# Nanobody variants against a Microbacterium DUF3846 protein

The target is a DUF3846 domain-containing protein from Microbacterium: MTIEALRIRPHSDSFDAVTLEHKPVTDTHLQALYAALDVQLADVIRLPEKTDMRVNDQRRIGGSGPNRIATNMLRACGIHLADEDDVCGAVLFAGTDGNGAMASLTDRQRAVLEDALAQAVSM

The starting binder is a 125-residue nanobody: QVQLQESGGGLVQAGGSLRLSCTTSGFTFSKINLSWFRQAPGEEREFVGAIASRGGIIYYADSVKGRFTISRDNAKNTFYLQMNSLKTEDTAVYYCAATLSRTFGGFGPSDFDYWGQGTQVTVSS

The predicted pose of the binder on its target:
Amino acid sequence: MTIEALRIRPHSDSFDAVTLEHKPVTDTHLQALYAALDVQLADVIRLPEKTDMRVNDQRRIGGSGPNRIATNMLRACGIHLADEDDVCGAVLFAGTDGNGAMASLTDRQRAVLEDALAQAVSM
Amino acid sequence: QVQLQESGGGLVQAGGSLRLSCTTSGFTFSKINLSWFRQAPGEEREFVGAIASRGGIIYYADSVKGRFTISRDNAKNTFYLQMNSLKTEDTAVYYCAATLSRTFGGFGPSDFDYWGQGTQVTVSS
């Protein structure tokens, strides 16, 4: 009952492996996700191949710097960003199950994310 | 109570430009994801592009990428579609749509809860 995910911290150019533990009371992985991102609330940006990038909601002032690599990964996935708008703080990538819930990344999804990371680093 | 209203449609020659507006009311504007869709006669609604509630994160359909620009003005509760280098195949009724979902993605008509009435764009050759 764990979810295997990937994280990019601000100022990093590589993935951290993250294991999210299931919380019995809530029957969810949300508390582990919030701890891994150091946030109280996360937004979801849906990417190709049923992957989701989870990000802080940008309402948190002062605690998180821009995440240039994560921002560039969005561009590599075809998402445009207006001036002044970076993704900030750590981001986490996980898969989606048949019910739309967070799931472990598959090997194919990891390969797609590694390719997007390589493009983001070279930008 | 909750309303979306498109404006700015009209007749334009191919290669021309047009700017659509979508004015919203009854929302907390900073909390909604917004999308433009279009529908040509006899066809299903087609995704054009979307902008996230967090602002600045925008996704375009391949058919309009590089020609159309989406933006939002939170002070005016207004959402824009700037259409440049228009082609006859851009002729359609254009709709704005909104959702309160915290997920940005899922760009089918069923992923949006609120819809405007549409504005006609006609591109002549």

The target site centres on a strand running from Ala42 to Arg46. Asp43 and the helical Asp57 form an acidic patch, while Ile45, Leu74, Ile79 and Leu81 offer a hydrophobic surface. The loop from Gly78 to Asp83 also presents backbone for hydrogen bonding.

Numbering is sequential along each chain, without an antibody scheme. All structures and binding effects here are computed predictions, not laboratory measurements.

## Trial 1: A52Y

Relative to the start, A52Y in CDR2 makes the nanobody a better predicted binder. With alanine, the complex cannot be modelled reliably. Tyr52 hydrogen-bonds to target Asp43 and rests against Asp43 and Ile45, so its hydroxyl and ring seem to suit this boundary between acidic and hydrophobic surface. The mutation is carried forward.

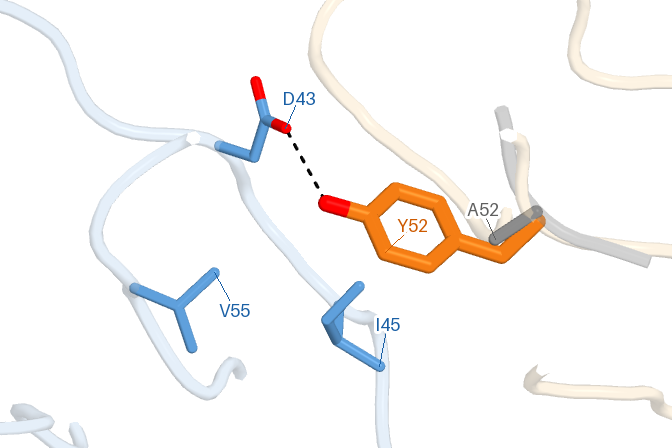
A52Y, with the old side chain gray, the new one orange, and target Asp43, Ile45 and Val55 blue. Each close-up shows one of several predicted models, with close polar atoms joined by dashes; only those that persist from model to model count as bonds in the text.

## Trial 2: G56V

For G56V in CDR2, the computed verdict is strongly detrimental. Binder Gly56 makes a main-chain hydrogen bond with the backbone of target Ala82, and with valine no dependable binding mode emerges. A branched side chain may crowd this close approach or disfavor the backbone conformation it needs. Glycine stays.

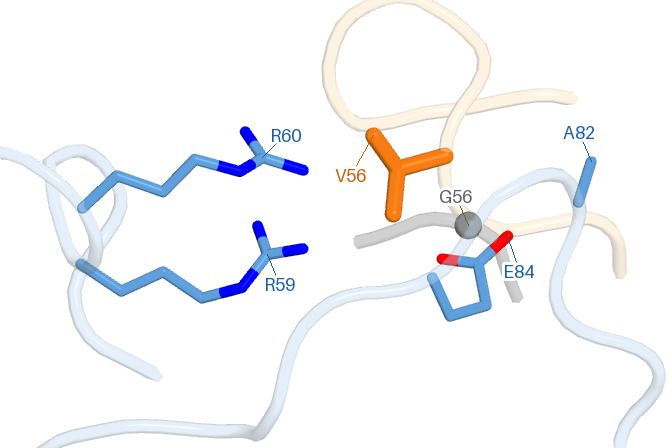
G56V with target Arg59, Arg60, Ala82 and Glu84.

## Trial 3: R102K

Introduced into CDR3, R102K is a large setback for predicted binding. Binder Arg102 forms salt bridges with target Asp43 and Asp57 and pairs its backbone with Val44. Lysine keeps the charge, yet the placement becomes uncertain, suggesting that spanning these carboxylates takes arginine's longer reach and broad guanidinium group. Arginine is retained.

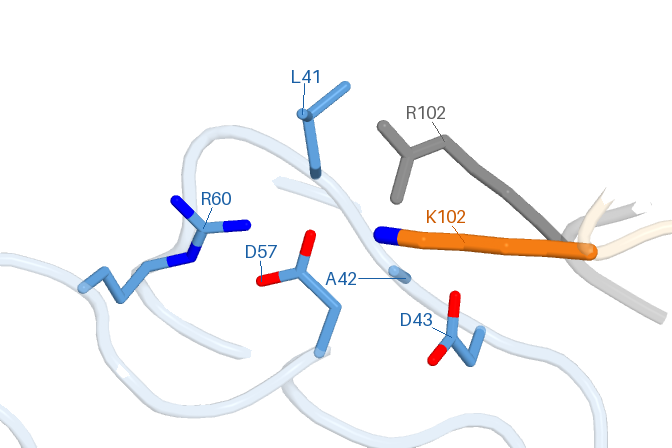
R102K laid onto the earlier pose, with target Leu41, Ala42, Asp43, Asp57 and Arg60.

## Trial 4: G56E

Compared with the best design so far, G56E gives a far poorer predicted binder and is dropped. The arrangement in which glycine bonds to target Ala82 is no longer reliably found. Nearby target acids might repel glutamate, but the valine result suggests that losing glycine is trouble enough.

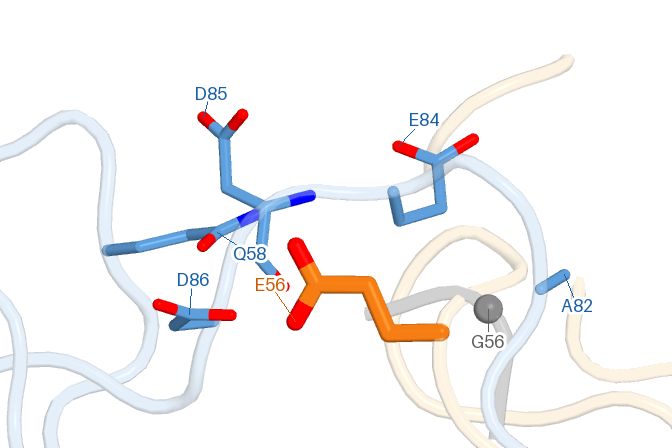
G56E laid onto the earlier pose, with target Gln58, Ala82, Glu84, Asp85 and Asp86.

## Trial 5: F104E and G106W

The CDR3 pair F104E and G106W is predicted to be very harmful and is discarded. Binder Phe104 pairs its backbone with target Val44 and Arg46 and lies against Ile45, whereas Gly106 has no persistent contact. The variant has no trustworthy docking. A carboxylate beside Ile45 is plausibly unfavorable, though either mutation could be responsible.

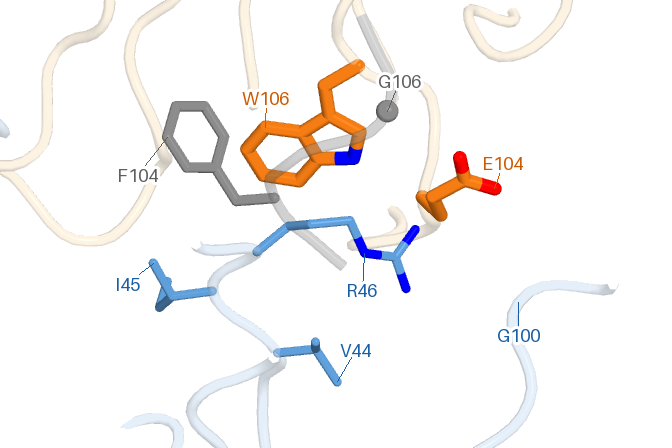
F104E and G106W laid onto the earlier pose, with target Val44, Ile45, Arg46 and Gly100.

## Trial 6: F104L and G106W

Together, F104L and G106W are a major setback for modelled binding, and neither is kept. Leucine preserves hydrophobic character where phenylalanine met target Ile45, but the complex is again uncertain. Since this trial and the previous one share Trp106, they do not establish that position 104 requires a ring.

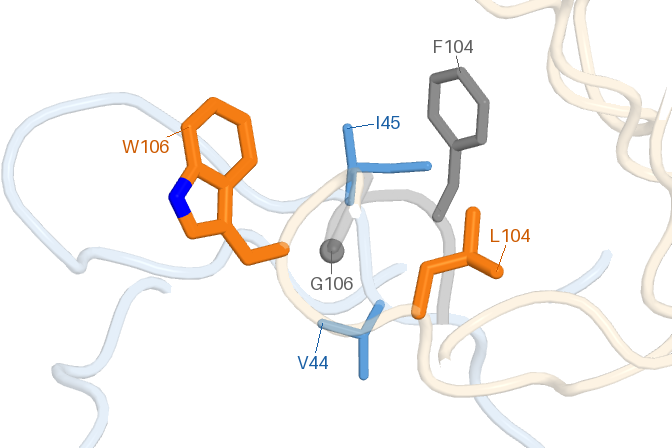
F104L and G106W laid onto the earlier pose, with target Val44 and Ile45.

## Trial 7: I57S and G106W

Against the best design so far, I57S with G106W makes a much weaker predicted binder. Binder Ile57 nestles among target Ile45, Leu74, Ile79 and Leu81, while the variant cannot be placed with confidence. Small, polar serine would cover that patch poorly, although Trp106 again confounds the reading. Both are left behind.

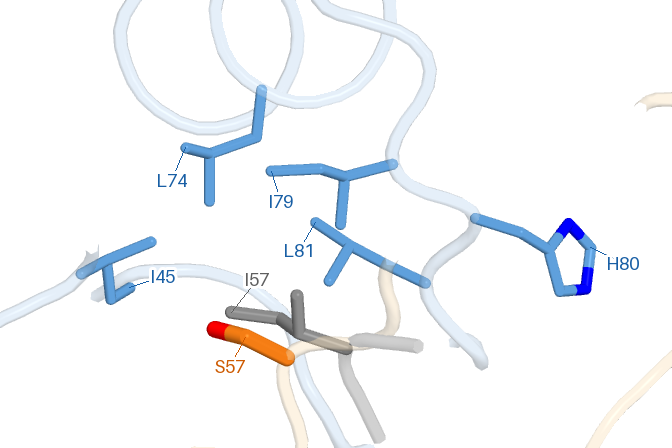
I57S with target Ile45, Leu74, Ile79, His80 and Leu81.

## Trial 8: G56M

The computed verdict on G56M is detrimental, though less severely than for valine or glutamate. Once more, no reliable arrangement replaces the one with glycine bonded to target Ala82. Flexible, uncharged methionine may be easier to accommodate, but glycine remains in place.

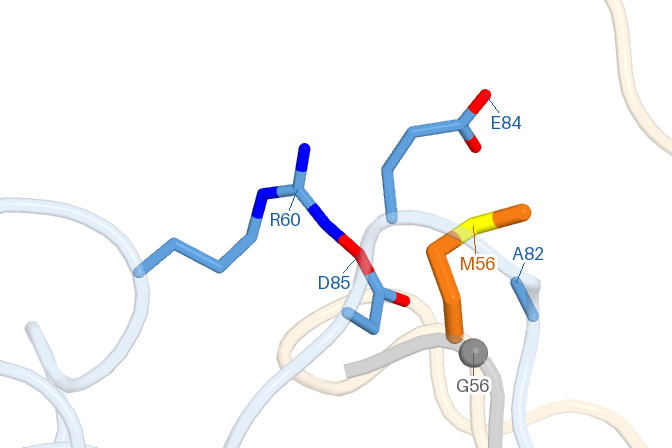
G56M with target Arg60, Ala82, Glu84 and Asp85.

## Trial 9: R54L, G55K and F104L

Combining R54L, G55K and F104L sets predicted binding back sharply. Beforehand, binder Arg54 forms a salt bridge with target Asp43, Gly55 grazes target Asp85, and Phe104 lies along the target strand. Afterwards the binding mode is unresolved. Losing the salt bridge may contribute, but no mutation is isolated, and none is kept.

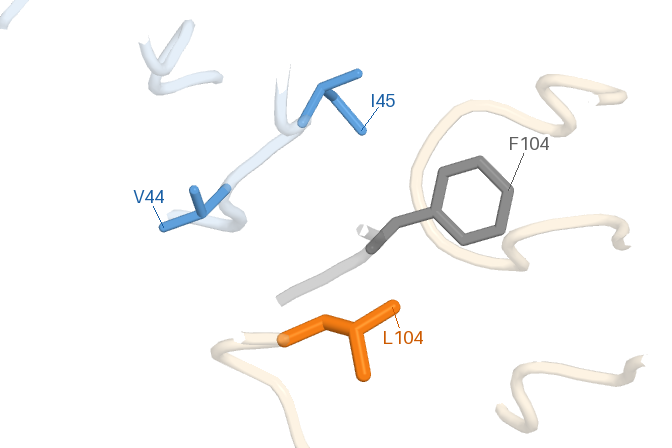
F104L laid onto the earlier pose, with target Val44 and Ile45.

## Trial 10: I58W, Y59D and F104L

The variant with I58W, Y59D and F104L is computed to be far worse and is set aside. Binder Ile58 pairs its backbone with target His80, and Tyr59 hydrogen-bonds to the backbone of target Arg46 while touching Ile79. Aspartate would probably be too short for that role, but with Phe104 also changed and no credible docking, the cause stays open.

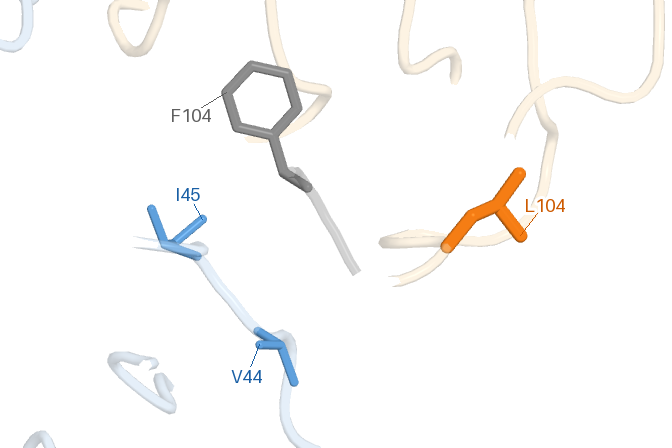
F104L superposed on the earlier pose, beside target Val44 and Ile45.

## Trial 11: R54S, R102M and F104V

Introduced together, R54S, R102M and F104V are a severe predicted setback and are rejected. They remove the binder arginines facing target Asp43 and Asp57 and shrink the side chain against Ile45, leaving no well-defined complex. Lost charge complementarity is a likely contributor.

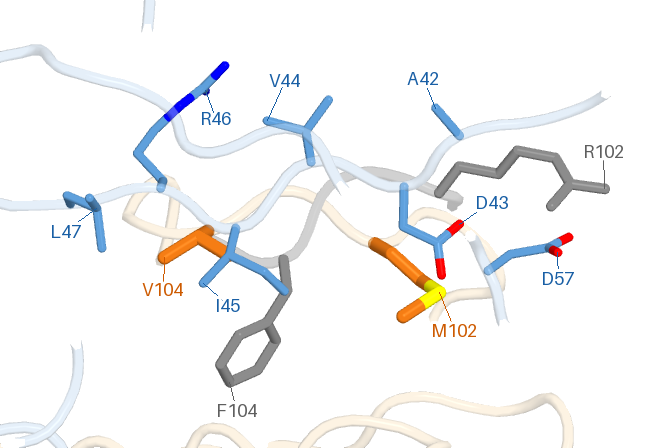
R102M and F104V laid onto the earlier pose, with target Ala42 through Leu47 and Asp57.

## Trial 12: G55R and G105Y

Relative to the best design so far, G55R with G105Y yields a far poorer modelled binder. These glycines only brush target Asp85 and Arg46, respectively, so their contacts hardly explain why the docking becomes unreliable. Crowding or altered loop shape is possible. Neither mutation is adopted.

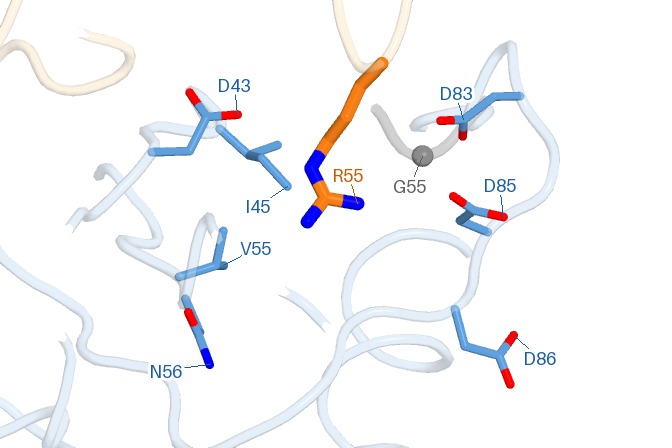
G55R with target Asp43, Ile45, Val55, Asn56, Asp83, Asp85 and Asp86.

## Trial 13: Y52R

For Y52R, the predicted verdict is beneficial. Tyrosine's hydrogen bond to target Asp43 gives way to salt bridges with Asp43 and Asp57, and contact with Ile45 persists. Binder Arg102 loses its own bridge to Asp57, but extra positive charge at the acidic patch apparently outweighs that. This becomes the best design so far.

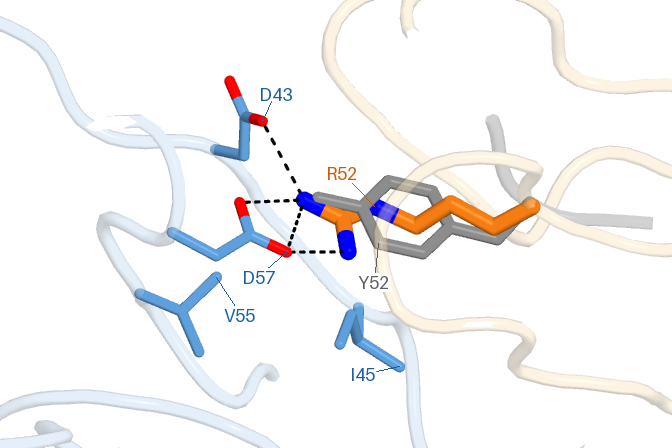
Y52R with target Asp43, Ile45, Val55 and Asp57.

## Trial 14: R52Y, R54T and G56L

In this binder, R52Y, R54T and G56L are a large setback for expected binding and are not retained. They remove Arg52's salt bridges, the Arg54 side chain now lying against target Asp57 and Gln58, and the glycine bonded to target Ala82. No convincing complex results. Given the single mutations at position 56, leucine there is the leading suspect.

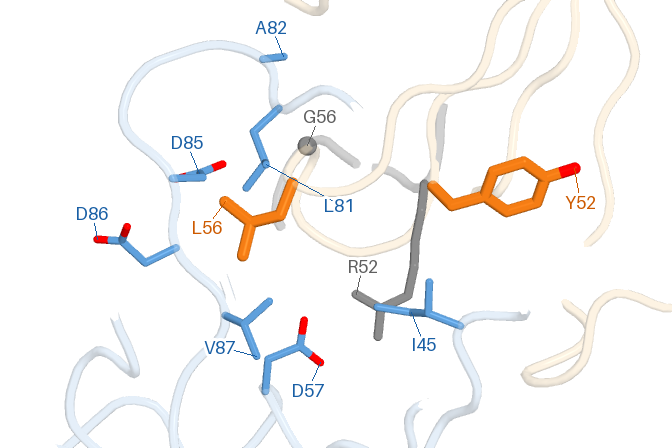
R52Y and G56L laid onto the earlier pose, with target Ile45, Asp57, Leu81, Ala82 and Asp85 through Val87.

## Trial 15: R102W

Measured against the best design so far, R102W makes a much poorer predicted binder. Binder Arg102 still forms a salt bridge with target Asp43, contacts Leu41 and pairs with the Val44 backbone, whereas tryptophan leaves the placement doubtful. Neither aromatic bulk nor lysine's charge appears to replace the guanidinium, so arginine stays.

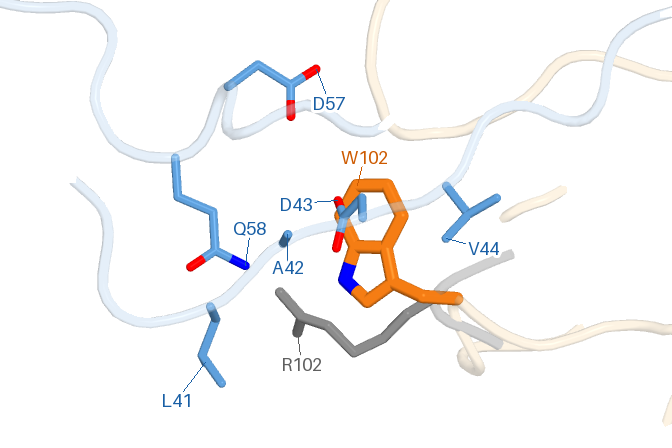
R102W laid onto the earlier pose, with target Leu41 through Val44, Asp57 and Gln58.

## Trial 16: G55L, I57L and G106N

The combination of G55L, I57L and G106N is computed to be beneficial and is carried forward. Where binder Gly55 made only glancing contacts, leucine presses against target Asp43 and Asp57. Binder Leu57 keeps target Ile45, Ile79 and Leu81 but loses Leu74, and Asn106 just reaches target Arg46.

Elsewhere, binder Tyr59 gains contact with target Gly78. Binder Arg52 loses its Ile45 contact and Asp57 salt bridge, and Arg102 no longer packs against Asp43. Added surface from Leu55 is a plausible source of the gain, but the trial cannot assign credit.

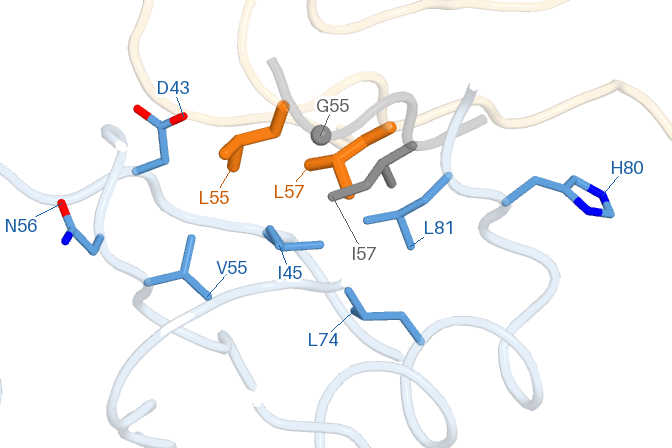
I57L and G55L with target Asp43, Ile45, Val55, Asn56, Leu74, His80 and Leu81.

## Trial 17: L100E

Introduced into CDR3, L100E is an essentially neutral change for predicted binding. Neither leucine nor glutamate touches the target consistently, which probably explains the tolerance. Leucine is kept.

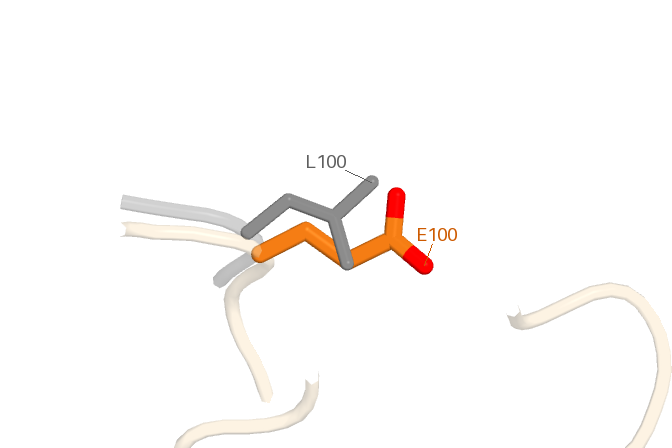
L100E, with no target residue close enough to draw.

## Trial 18: R52Y and F107Y

Relative to the best design so far, R52Y with F107Y makes a better predicted binder, and both are kept. Position 52 trades its remaining salt bridge with target Asp43 for a hydrogen bond and packing. Position 107 has no lasting contact before or after. Binder Leu57 gains target Leu74, while binder Arg54 stops leaning on target Asp57.

Arg52 had already lost contacts in trial 16, so tyrosine may suit the altered loop better, although an indirect effect of Tyr107 cannot be excluded.

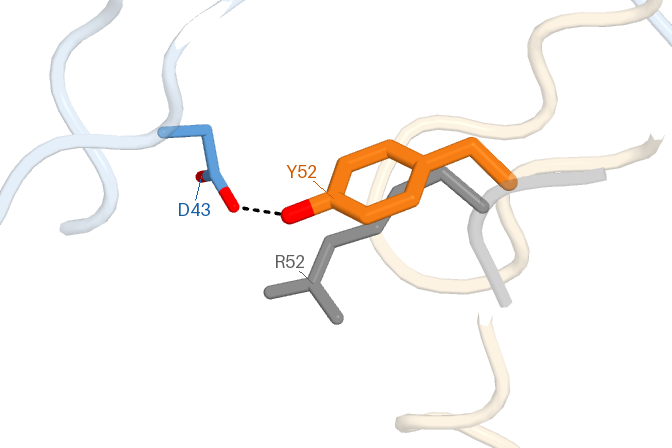
R52Y with target Asp43.

## The final design

The best design overall comes from trial 18: QVQLQESGGGLVQAGGSLRLSCTTSGFTFSKINLSWFRQAPGEEREFVGAIYSRLGLIYYADSVKGRFTISRDNAKNTFYLQMNSLKTEDTAVYYCAATLSRTFGNYGPSDFDYWGQGTQVTVSS

It differs from the start by A52Y, G55L, I57L, G106N and F107Y, and is predicted to bind far better, with a confidently modelled interface.

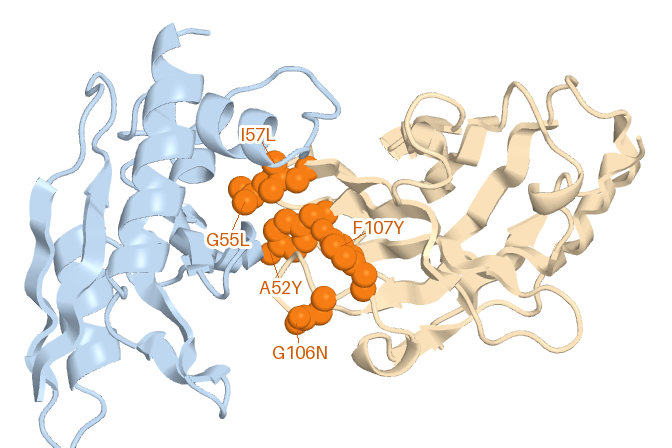
The final complex, with the target pale blue, the binder pale orange and side chains that differ from the start as orange spheres.

## What this target wants

The predictions favor backbone pairing: binder Arg102 and Phe104 with the target strand at Val44 and Arg46, and binder Gly56 and Ile58 with the target loop at Ala82 and His80. Around these, binder Thr103 meets the strand, Tyr59 and Tyr60 touch the loop, and framework Arg72 forms a salt bridge with target Asp83.

At the acidic patch, they favor arginine at binder position 102 and a long hydrogen-bond donor at 52, tyrosine or arginine depending on context. Leucine or isoleucine at 57 covers the hydrophobic patch, and leucine at 55 fits against target Asp43 and Ile45.

The clearest predicted liabilities are replacing binder Gly56 or Arg102. Substituting Arg54 or Phe104, or introducing Trp106 or a positive charge at 55, also accompanies large predicted losses, but only in combinations, so those warnings are less certain.